# A nanobody against Hydrogenase-4 component J, edit by edit

The starting design was a 116-residue nanobody set against a helical surface of the bacterial protein Hydrogenase-4 component J. All structures and binding effects described here were computed, not measured.

Target sequence: MNGDIVFYRLNAKIMERDGDIPADAKQVIYYSLAIGHHVGVFDCFKPVLRCSGDFYQRLVTALPEGEARRKLDGIHRFGEITIDRSHTELLGAAIDQVSPALDSESADWLRELGTSLAAIEAEPAIYLMGRRL

Starting nanobody: EVQLVESGGGQVETGGSLRLSCQASGSTFSKYAMAWFRQRPGKEREFVATISSIDGSTTYGSSVKGRFTISRDNAKSTVYLQMNSLKPEDTAVYYCYAERLVDVSWGQGTQVTVSS

Backbone model:
Amino acid sequence: MNGDIVFYRLNAKIMERDGDIPADAKQVIYYSLAIGHHVGVFDCFKPVLRCSGDFYQRLVTALPEGEARRKLDGIHRFGEITIDRSHTELLGAAIDQVSPALDSESADWLRELGTSLAAIEAEPAIYLMGRRL
Amino acid sequence: EVQLVESGGGQVETGGSLRLSCQASGSTFSKYAMAWFRQRPGKEREFVATISSIDGSTTYGSSVKGRFTISRDNAKSTVYLQMNSLKPEDTAVYYCYAERLVDVSWGQGTQVTVSS
Repeated sequence: MNGDIVFYRLNAKIMERDGDIPADAKQVIYYSLAIGHHVGVFDCFKPVLRCSGDFYQRLVTALPEGEARRKLDGIHRFGEITIDRSHTELLGAAIDQVSPALDSESADWLRELGTSLAAIEAEPAIYLMGRRL
Repeated sequence: EVQLVESGGGQVETGGSLRLSCQASGSTFSKYAMAWFRQRPGKEREFVATISSIDGSTTYGSSVKGRFTISRDNAKSTVYLQMNSLKPEDTAVYYCYAERLVDVSWGQGTQVTVSS
């Protein structure tokens, strides 16, 4: 897998959450999300997670076989994935299960993903968009 | 946040068996992945076994696979480690571990000593 993998933390109510989005990007993002166009809008944000494609593939392979692995492997198949409240329990359980057995770099990366999952559970308007650069 | 208390440690002869228990209190136990770690004298803490919060699937360290069994009872908020065919190299302090997203907890440990 070539190229870096990035995850962005977004808010479905973007006009109500000003601190994470540059002011000059807000109208473009709002319009793009409202009509389902995502082209270019994610390049305006700083990712909350980033790693090499090879590292990401090792993490995906380390997850238990099942729906959590298939969801994260979706970046390979589709180029991008969305993670929202409907995914947090499944992904969280898989991360929690494997993190104790992993090297510290891998475990820390997965726990940082867990931080975003916890944020989604606390505020359902938050979601993640993962993509390959 | 969850608090964890291990019990069931002790001294046993090579080839013997012990069952460790870990009682959880505080937060909702059923949402936590549970694990056992151990620390041998002079060594770093090492992974022994995990059990999933969702489907109860398990993973074992290679040195204990086939001899140790992790299980959980959500009604009792308890995780167990059945240790069979014990060897002197299994001598360690055994720690209970719980993880739910950013929430991680460790027990205080219970000593297991396997004599020759």

Numbering is sequential along each chain, not by an antibody scheme. Edited residues always belong to the binder, and the residues they touch to the target.

The binder's Phe37, Phe47, Thr50 and Tyr97 gathered around target Pro100, and CDR2 lay along target Glu89, Ala93 and Gln97. In CDR3, Leu101 rested against target Gly92, Leu117 and Ala118, while Glu99 and Arg100 formed salt bridges with target Arg111 and Glu121, respectively. This design was the first running best.

## Candidate 1

The edit was asparagine in place of Leu101, which packed against target Gly92, Leu117 and Ala118 and hydrogen-bonded through its backbone to Asp96. Relative to the running best, it made a far poorer predicted binder, with no reliable placement on the target. A polar amide probably paid too much to shed water in this nonpolar spot.

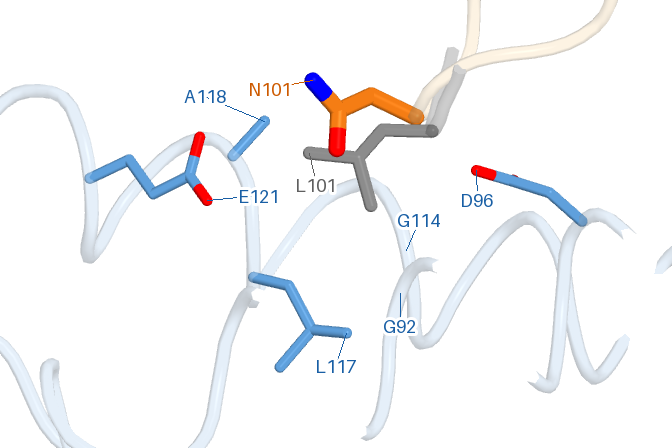
Asparagine in place of Leu101, overlaid on the earlier pose near target Gly92, Leu117 and Ala118, with the old side chain gray, the new one orange and target residues blue. Each close-up shows one of several predicted models, with close polar atoms joined by dashes; some don't hold up in repeat predictions, and the text doesn't count them.

## Candidate 2

Lysine went in place of Tyr97, which touched target Pro100 and hydrogen-bonded to Arg111. This binder badly underperformed the running best in prediction. Its docking was uncertain, but losing the ring against proline and bringing positive charge near Arg111 were both plausible costs.

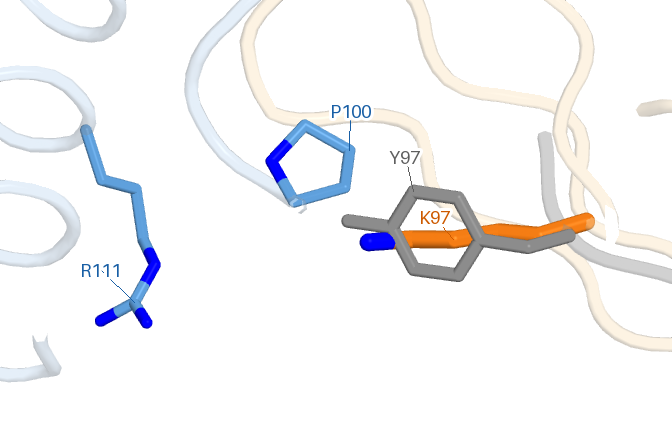
Lysine in place of Tyr97, with target Pro100 and Arg111.

## Candidate 3

CDR3 received tyrosine in place of Glu99, phenylalanine in place of both Leu101 and Val102, and leucine in place of Asp103. The first three had touched target Asp96 and Arg111, the Leu117 patch, and Thr115, respectively; Asp103 had no lasting partner. Predicted binding became much looser, without a settled pose. The added bulk may have crowded the loop, though no single edit could be blamed.

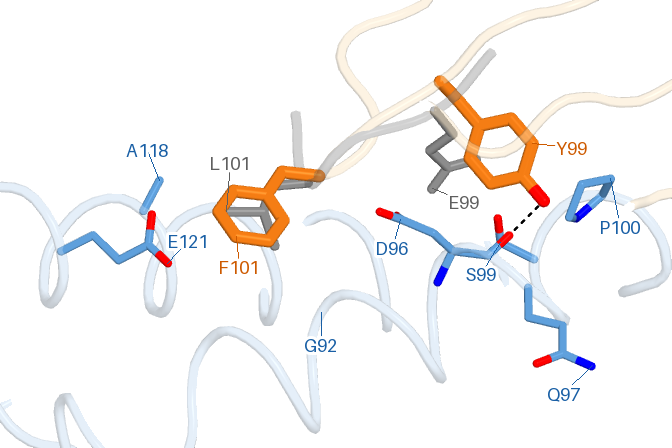
Phenylalanine in place of Leu101 and tyrosine in place of Glu99, near target Gly92, Asp96 and Ala118.

## Candidate 4

This candidate combined aspartate in place of Thr50, arginine in place of Ser52, glycine in place of Ser57 and lysine in place of Tyr97. Both serines had contacted target Gln97, and the other two Pro100. The edits rendered the modelled binder far less sticky and left its position unresolved. The lysine had been costly alone, so little could be learned about the rest.

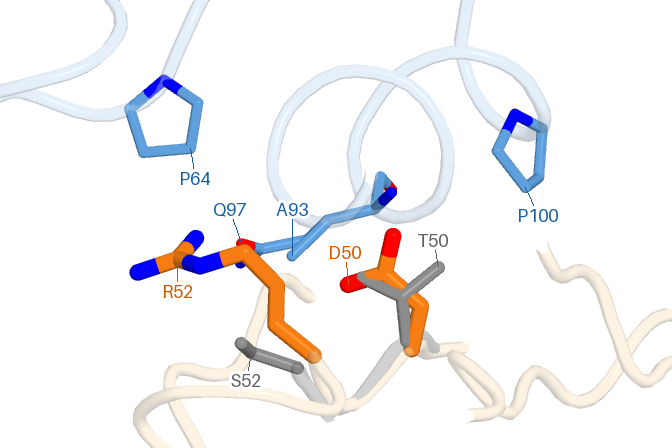
Arginine in place of Ser52 and aspartate in place of Thr50, overlaid on the earlier pose near target Gln97 and Pro100.

## Candidate 5

Next came lysine in place of Leu101, the residue against target Gly92, Leu117 and Ala118. The swap left a much weaker predicted binder, with no dependable pose. As with asparagine, a water-loving tip probably suited this patch poorly, even with target Glu121 nearby.

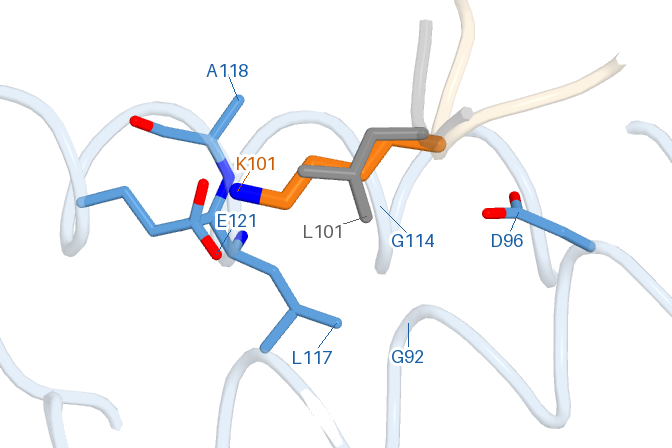
Lysine in place of Leu101, overlaid on the earlier pose near target Leu117, Ala118 and Glu121.

## Candidate 6

The edits were serine in place of Ile54, threonine in place of Ser57, serine in place of Thr58 and tyrosine in place of Val104. Ile54 had covered target Glu89 and Ala93, Ser57 hydrogen-bonded to Gln97, Val104 grazed Arg111, and Thr58 had no regular contact. Computed binding was far weaker than for the running best, and the docking was doubtful. Lost nonpolar cover over Ala93 was one possible cause.

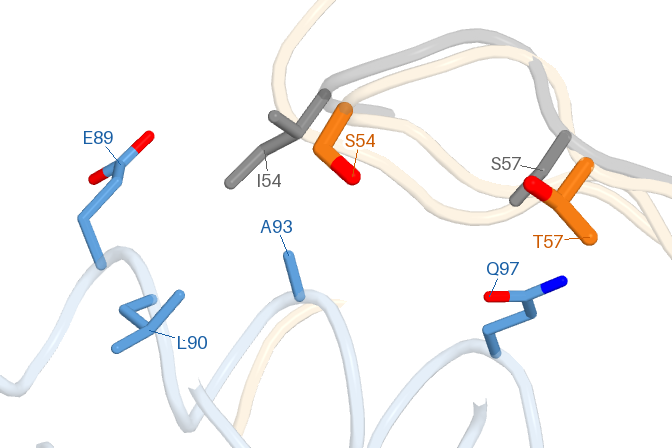
Serine in place of Ile54 and threonine in place of Ser57, near target Glu89, Ala93 and Gln97.

## Candidate 7

Here leucine went in place of Ile54, arginine in place of Tyr97, glutamine in place of Arg100 and phenylalanine in place of Leu101. The old residues had met target Glu89 and Ala93, Pro100 and Arg111, Glu121, and the Leu117 patch, respectively. Relative to the running best, the result was a poorer predicted binder.

Leu54 and Phe101 kept their predecessors' contacts, the ring also reached target Glu121, and binder Glu99 gained a hydrogen bond to target Ser99. However, Arg97 held only Pro100, and Gln100 merely brushed Asp96. Losing the hydrogen bond to Arg111 and the salt bridge to Glu121 may have outweighed the gains.

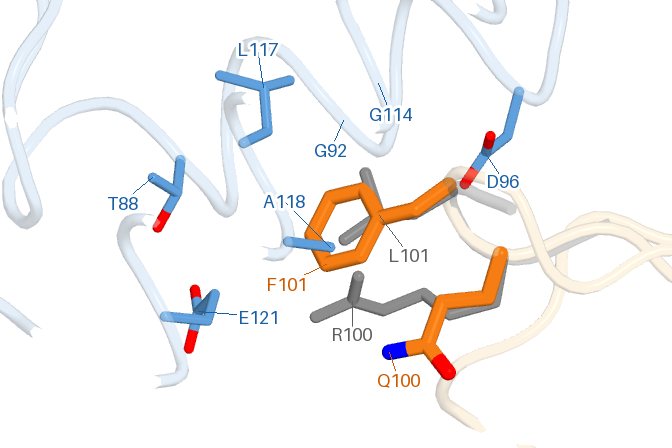
Phenylalanine in place of Leu101 and glutamine in place of Arg100, near target Asp96, Leu117 and Glu121.

## Candidate 8

The edit was glycine in place of Thr50, which lay against target Pro100. This binder fell far short of the running best in prediction and found no convincing pose. Removing the side chain may have left a gap and loosened the strand.

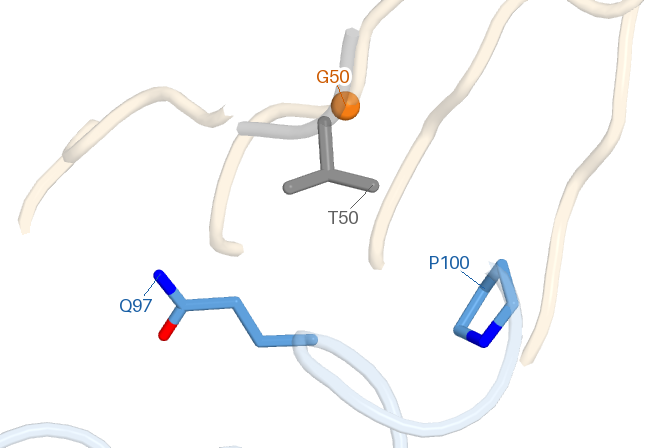
Glycine in place of Thr50, with target Gln97 and Pro100.

## Candidate 9

Glutamine went in place of Ser53, which only grazed target Ala93. Predicted binding was much looser, and the placement uncertain. So light a contact did not explain the loss; perhaps the small serine helped shape CDR2.

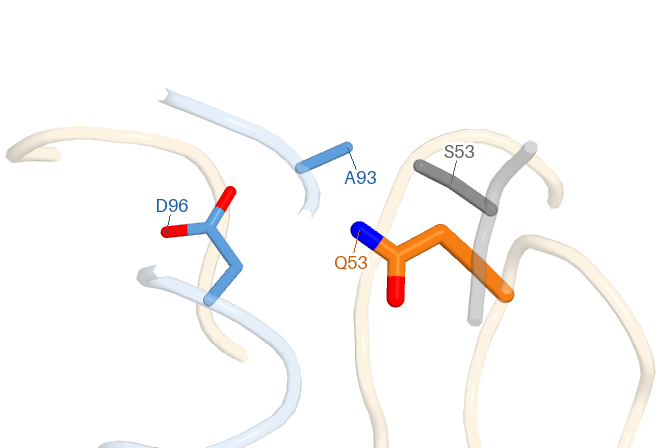
Glutamine in place of Ser53, with target Ala93 and Asp96.

## Candidate 10

This candidate carried alanine in place of Ser52, serine in place of Ile54, histidine in place of Glu99 and arginine in place of Leu101. The originals had touched target Gln97, Glu89 and Ala93, Asp96 and Arg111, and the Leu117 patch, respectively. The modelled binder became far less sticky, with no trustworthy pose. Charge at position 101 was a likely contributor, given the earlier lysine, but was not isolated.

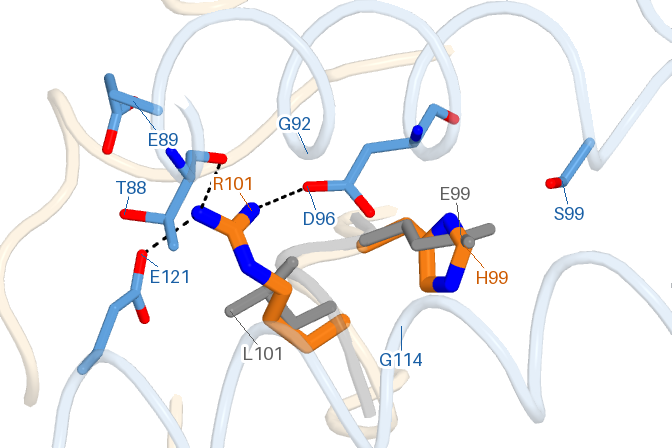
Arginine in place of Leu101 and histidine in place of Glu99, near target Gly92, Asp96 and Glu121.

## Candidate 11

The edit was isoleucine in place of Glu99, which formed a salt bridge with target Arg111 and lay against the like-charged Asp96. The swap left a much stronger predicted binder, which became the running best.

Ile99 still packed against Asp96, and binder Leu101 now reached target Gly114. Both the salt bridge and binder Tyr97's hydrogen bond to Arg111 were gone. Relieving the repulsion between two acids, while keeping a side chain there to pack, was apparently worth more.

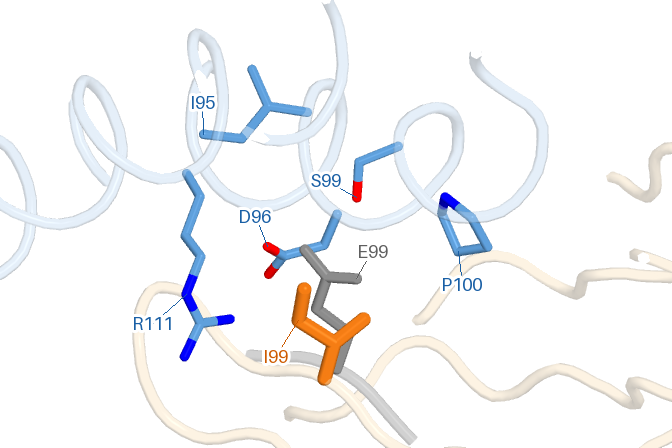
Isoleucine in place of Glu99, with target Asp96, Pro100 and Arg111.

## Candidate 12

On the Ile99 design, leucine went in place of Arg100, the salt-bridge partner of target Glu121. Computed binding was far weaker than for the running best. Leu100 only skimmed target Asp96, and binder Leu101 lost Gly114. The charge pair probably helped hold CDR3 down, consistent with the glutamine in candidate 7.

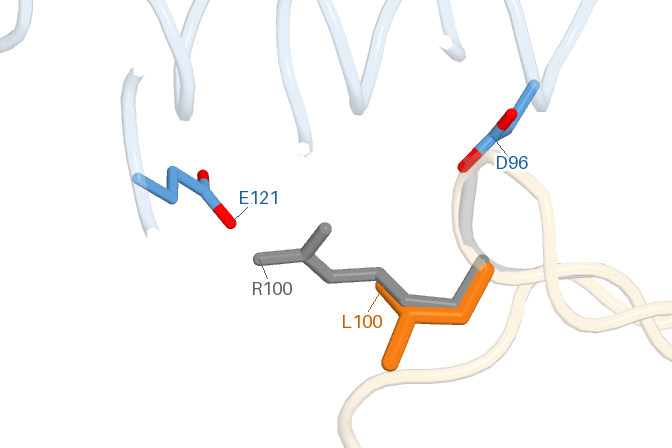
Leucine in place of Arg100, with target Asp96 and Glu121.

## Candidate 13

The edits were proline in place of Ser52, alanine in place of Ser53, leucine in place of Ile99 and threonine in place of Arg100. These positions had touched target Gln97, Ala93 (lightly), Asp96 and Glu121, respectively. Relative to the running best, this was a far poorer predicted binder, without a clear pose. Removing the arginine might alone have accounted for that.

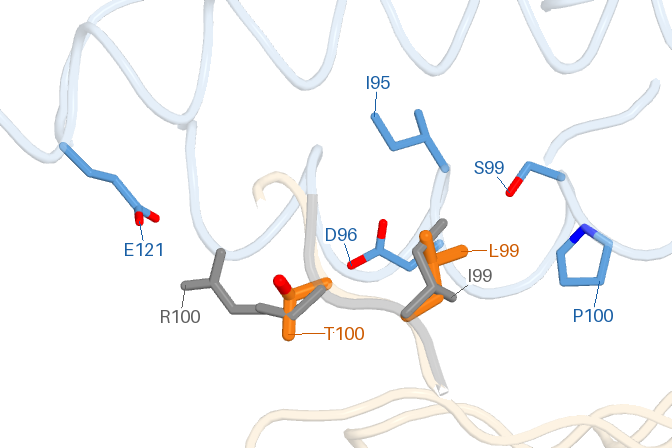
Leucine in place of Ile99 and threonine in place of Arg100, overlaid on the earlier pose near target Asp96 and Glu121.

## Candidate 14

Proline went in place of Val102, which touched target Thr115. This binder outperformed the running best in prediction and replaced it, carrying Ile99 and Pro102 forward.

Pro102 spread across target Arg111, Gly114 and Thr115, and binder Ile99 gained Pro100. Binder Leu101 left target Gly92, Gly114 and Leu117 for Ile95 and Leu110. Proline restricts the backbone and may have settled the loop into a better fit.

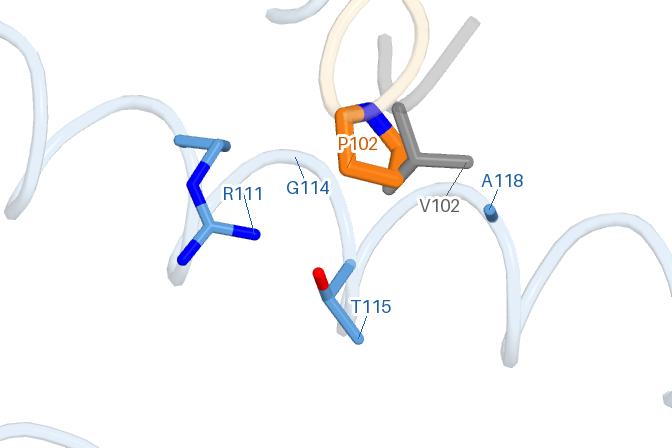
Proline in place of Val102, with target Arg111, Gly114 and Thr115.

## Candidate 15

The edit was valine in place of Ile54, which by now touched only target Ala93. Predicted binding held about steady, and the running best kept its isoleucine. Valine preserved the contact, suggesting that the extra carbon contributed little.

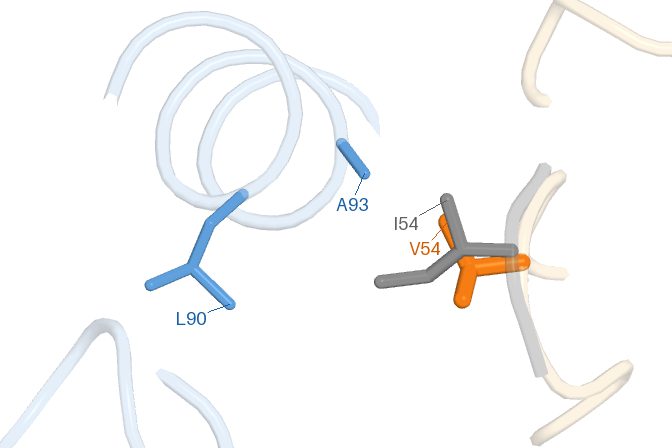
Valine in place of Ile54, with target Leu90 and Ala93.

## Candidate 16

This candidate had arginine in place of Lys31, isoleucine in place of Thr50, aspartate in place of Thr59 and isoleucine in place of Leu101. Lys31 had grazed target Asp96, Thr50 now packed against Gln97, Thr59 brushed it, and Leu101 met Ile95, Leu110 and Arg111. The modelled binder was rendered far less sticky and could not be placed reliably. Isoleucine's branching near the backbone may have fitted position 101 poorly, but the edits could not be separated.

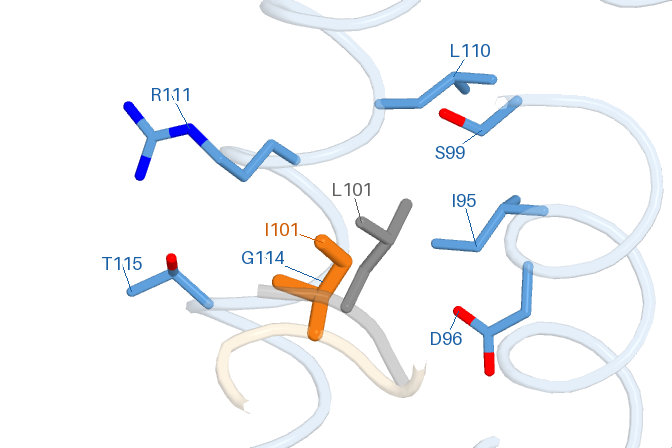
Isoleucine in place of Leu101, overlaid on the earlier pose near target Ile95, Leu110 and Arg111.

## Candidate 17

Phenylalanine went in place of Ser53, still only lightly touching target Ala93. The swap left a weaker predicted binder. The ring packed against Ala93, but binder Arg100 lost its salt bridge to target Glu121, so the added bulk may have shifted the whole nanobody.

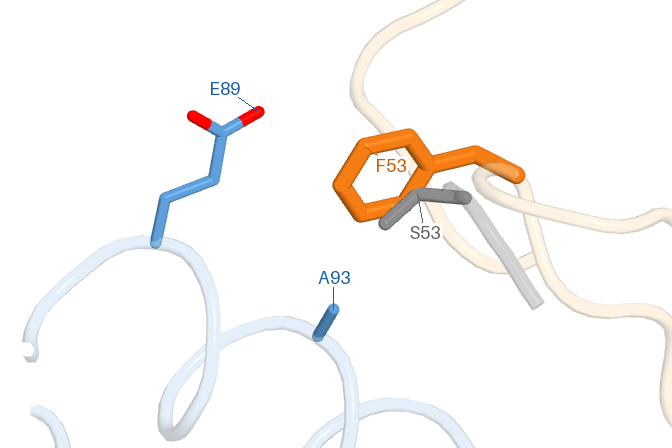
Phenylalanine in place of Ser53, with target Glu89 and Ala93.

## Candidate 18

The edits were phenylalanine in place of Ala35, valine in place of Thr50, methionine in place of Ile54 and asparagine in place of Pro102. The old residues had touched target Pro100, Gln97, Ala93, and the Arg111, Gly114 and Thr115 surface, respectively. Computed binding was stronger than for the running best, and all four edits were kept.

Phe35 spanned target Asp96, Gln97 and Pro100, Val50 stayed on Gln97, Met54 added Leu90, and Asn102 retained only Thr115. Binder Leu101 traded target Ile95 for Gly114, Leu117 and Ala118. Binder Phe47 let go of Pro100, and Ser57 lost its hydrogen bond to Gln97. Broader nonpolar packing plausibly paid for these losses, though no edit could be credited individually.

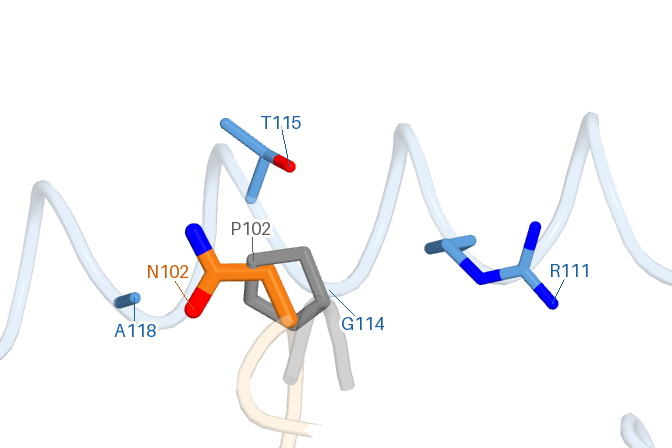
Asparagine in place of Pro102, with target Arg111, Gly114, Thr115 and Ala118.

## The final design

Candidate 18 was the best overall, with a confidently modelled interface and far better predicted binding than the start. It carried Phe35, Val50, Met54, Ile99 and Asn102.

Final nanobody: EVQLVESGGGQVETGGSLRLSCQASGSTFSKYAMFWFRQRPGKEREFVAVISSMDGSTTYGSSVKGRFTISRDNAKSTVYLQMNSLKPEDTAVYYCYAIRLNDVSWGQGTQVTVSS

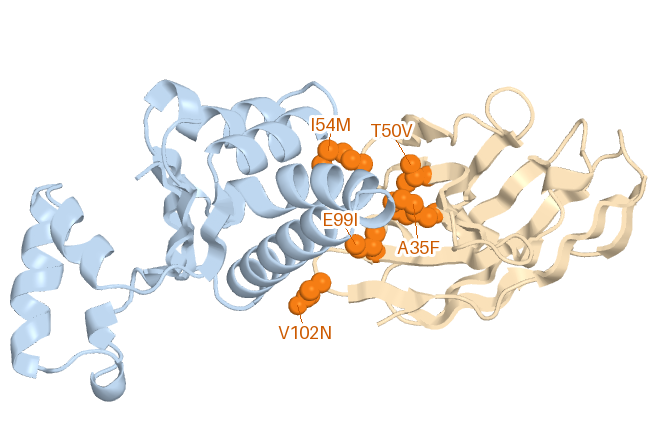
The final complex, with the target pale blue, the binder pale orange and the side chains that differ from the start as orange spheres.

## What this target wants

The predictions favored three features in CDR3: isoleucine rather than an acid at position 99, against target Asp96; arginine at 100, paired with Glu121; and leucine at 101, against Gly92, Gly114, Leu117 and Ala118, with its backbone bonded to Asp96. Position 102 was more accommodating, with proline helping alone and asparagine accepted alongside other edits.

Around target Gln97 and Pro100, the favored design used aromatic residues at binder positions 35, 37 and 97 and valine at 50, with a nonpolar side chain at 54 over Ala93. The support for Phe35, Val50 and Met54 came only as a group.

The predictions argued against polar or charged side chains at 101, lysine at 97, glycine at 50, bulk at 53, and giving up the salt bridge to target Glu121.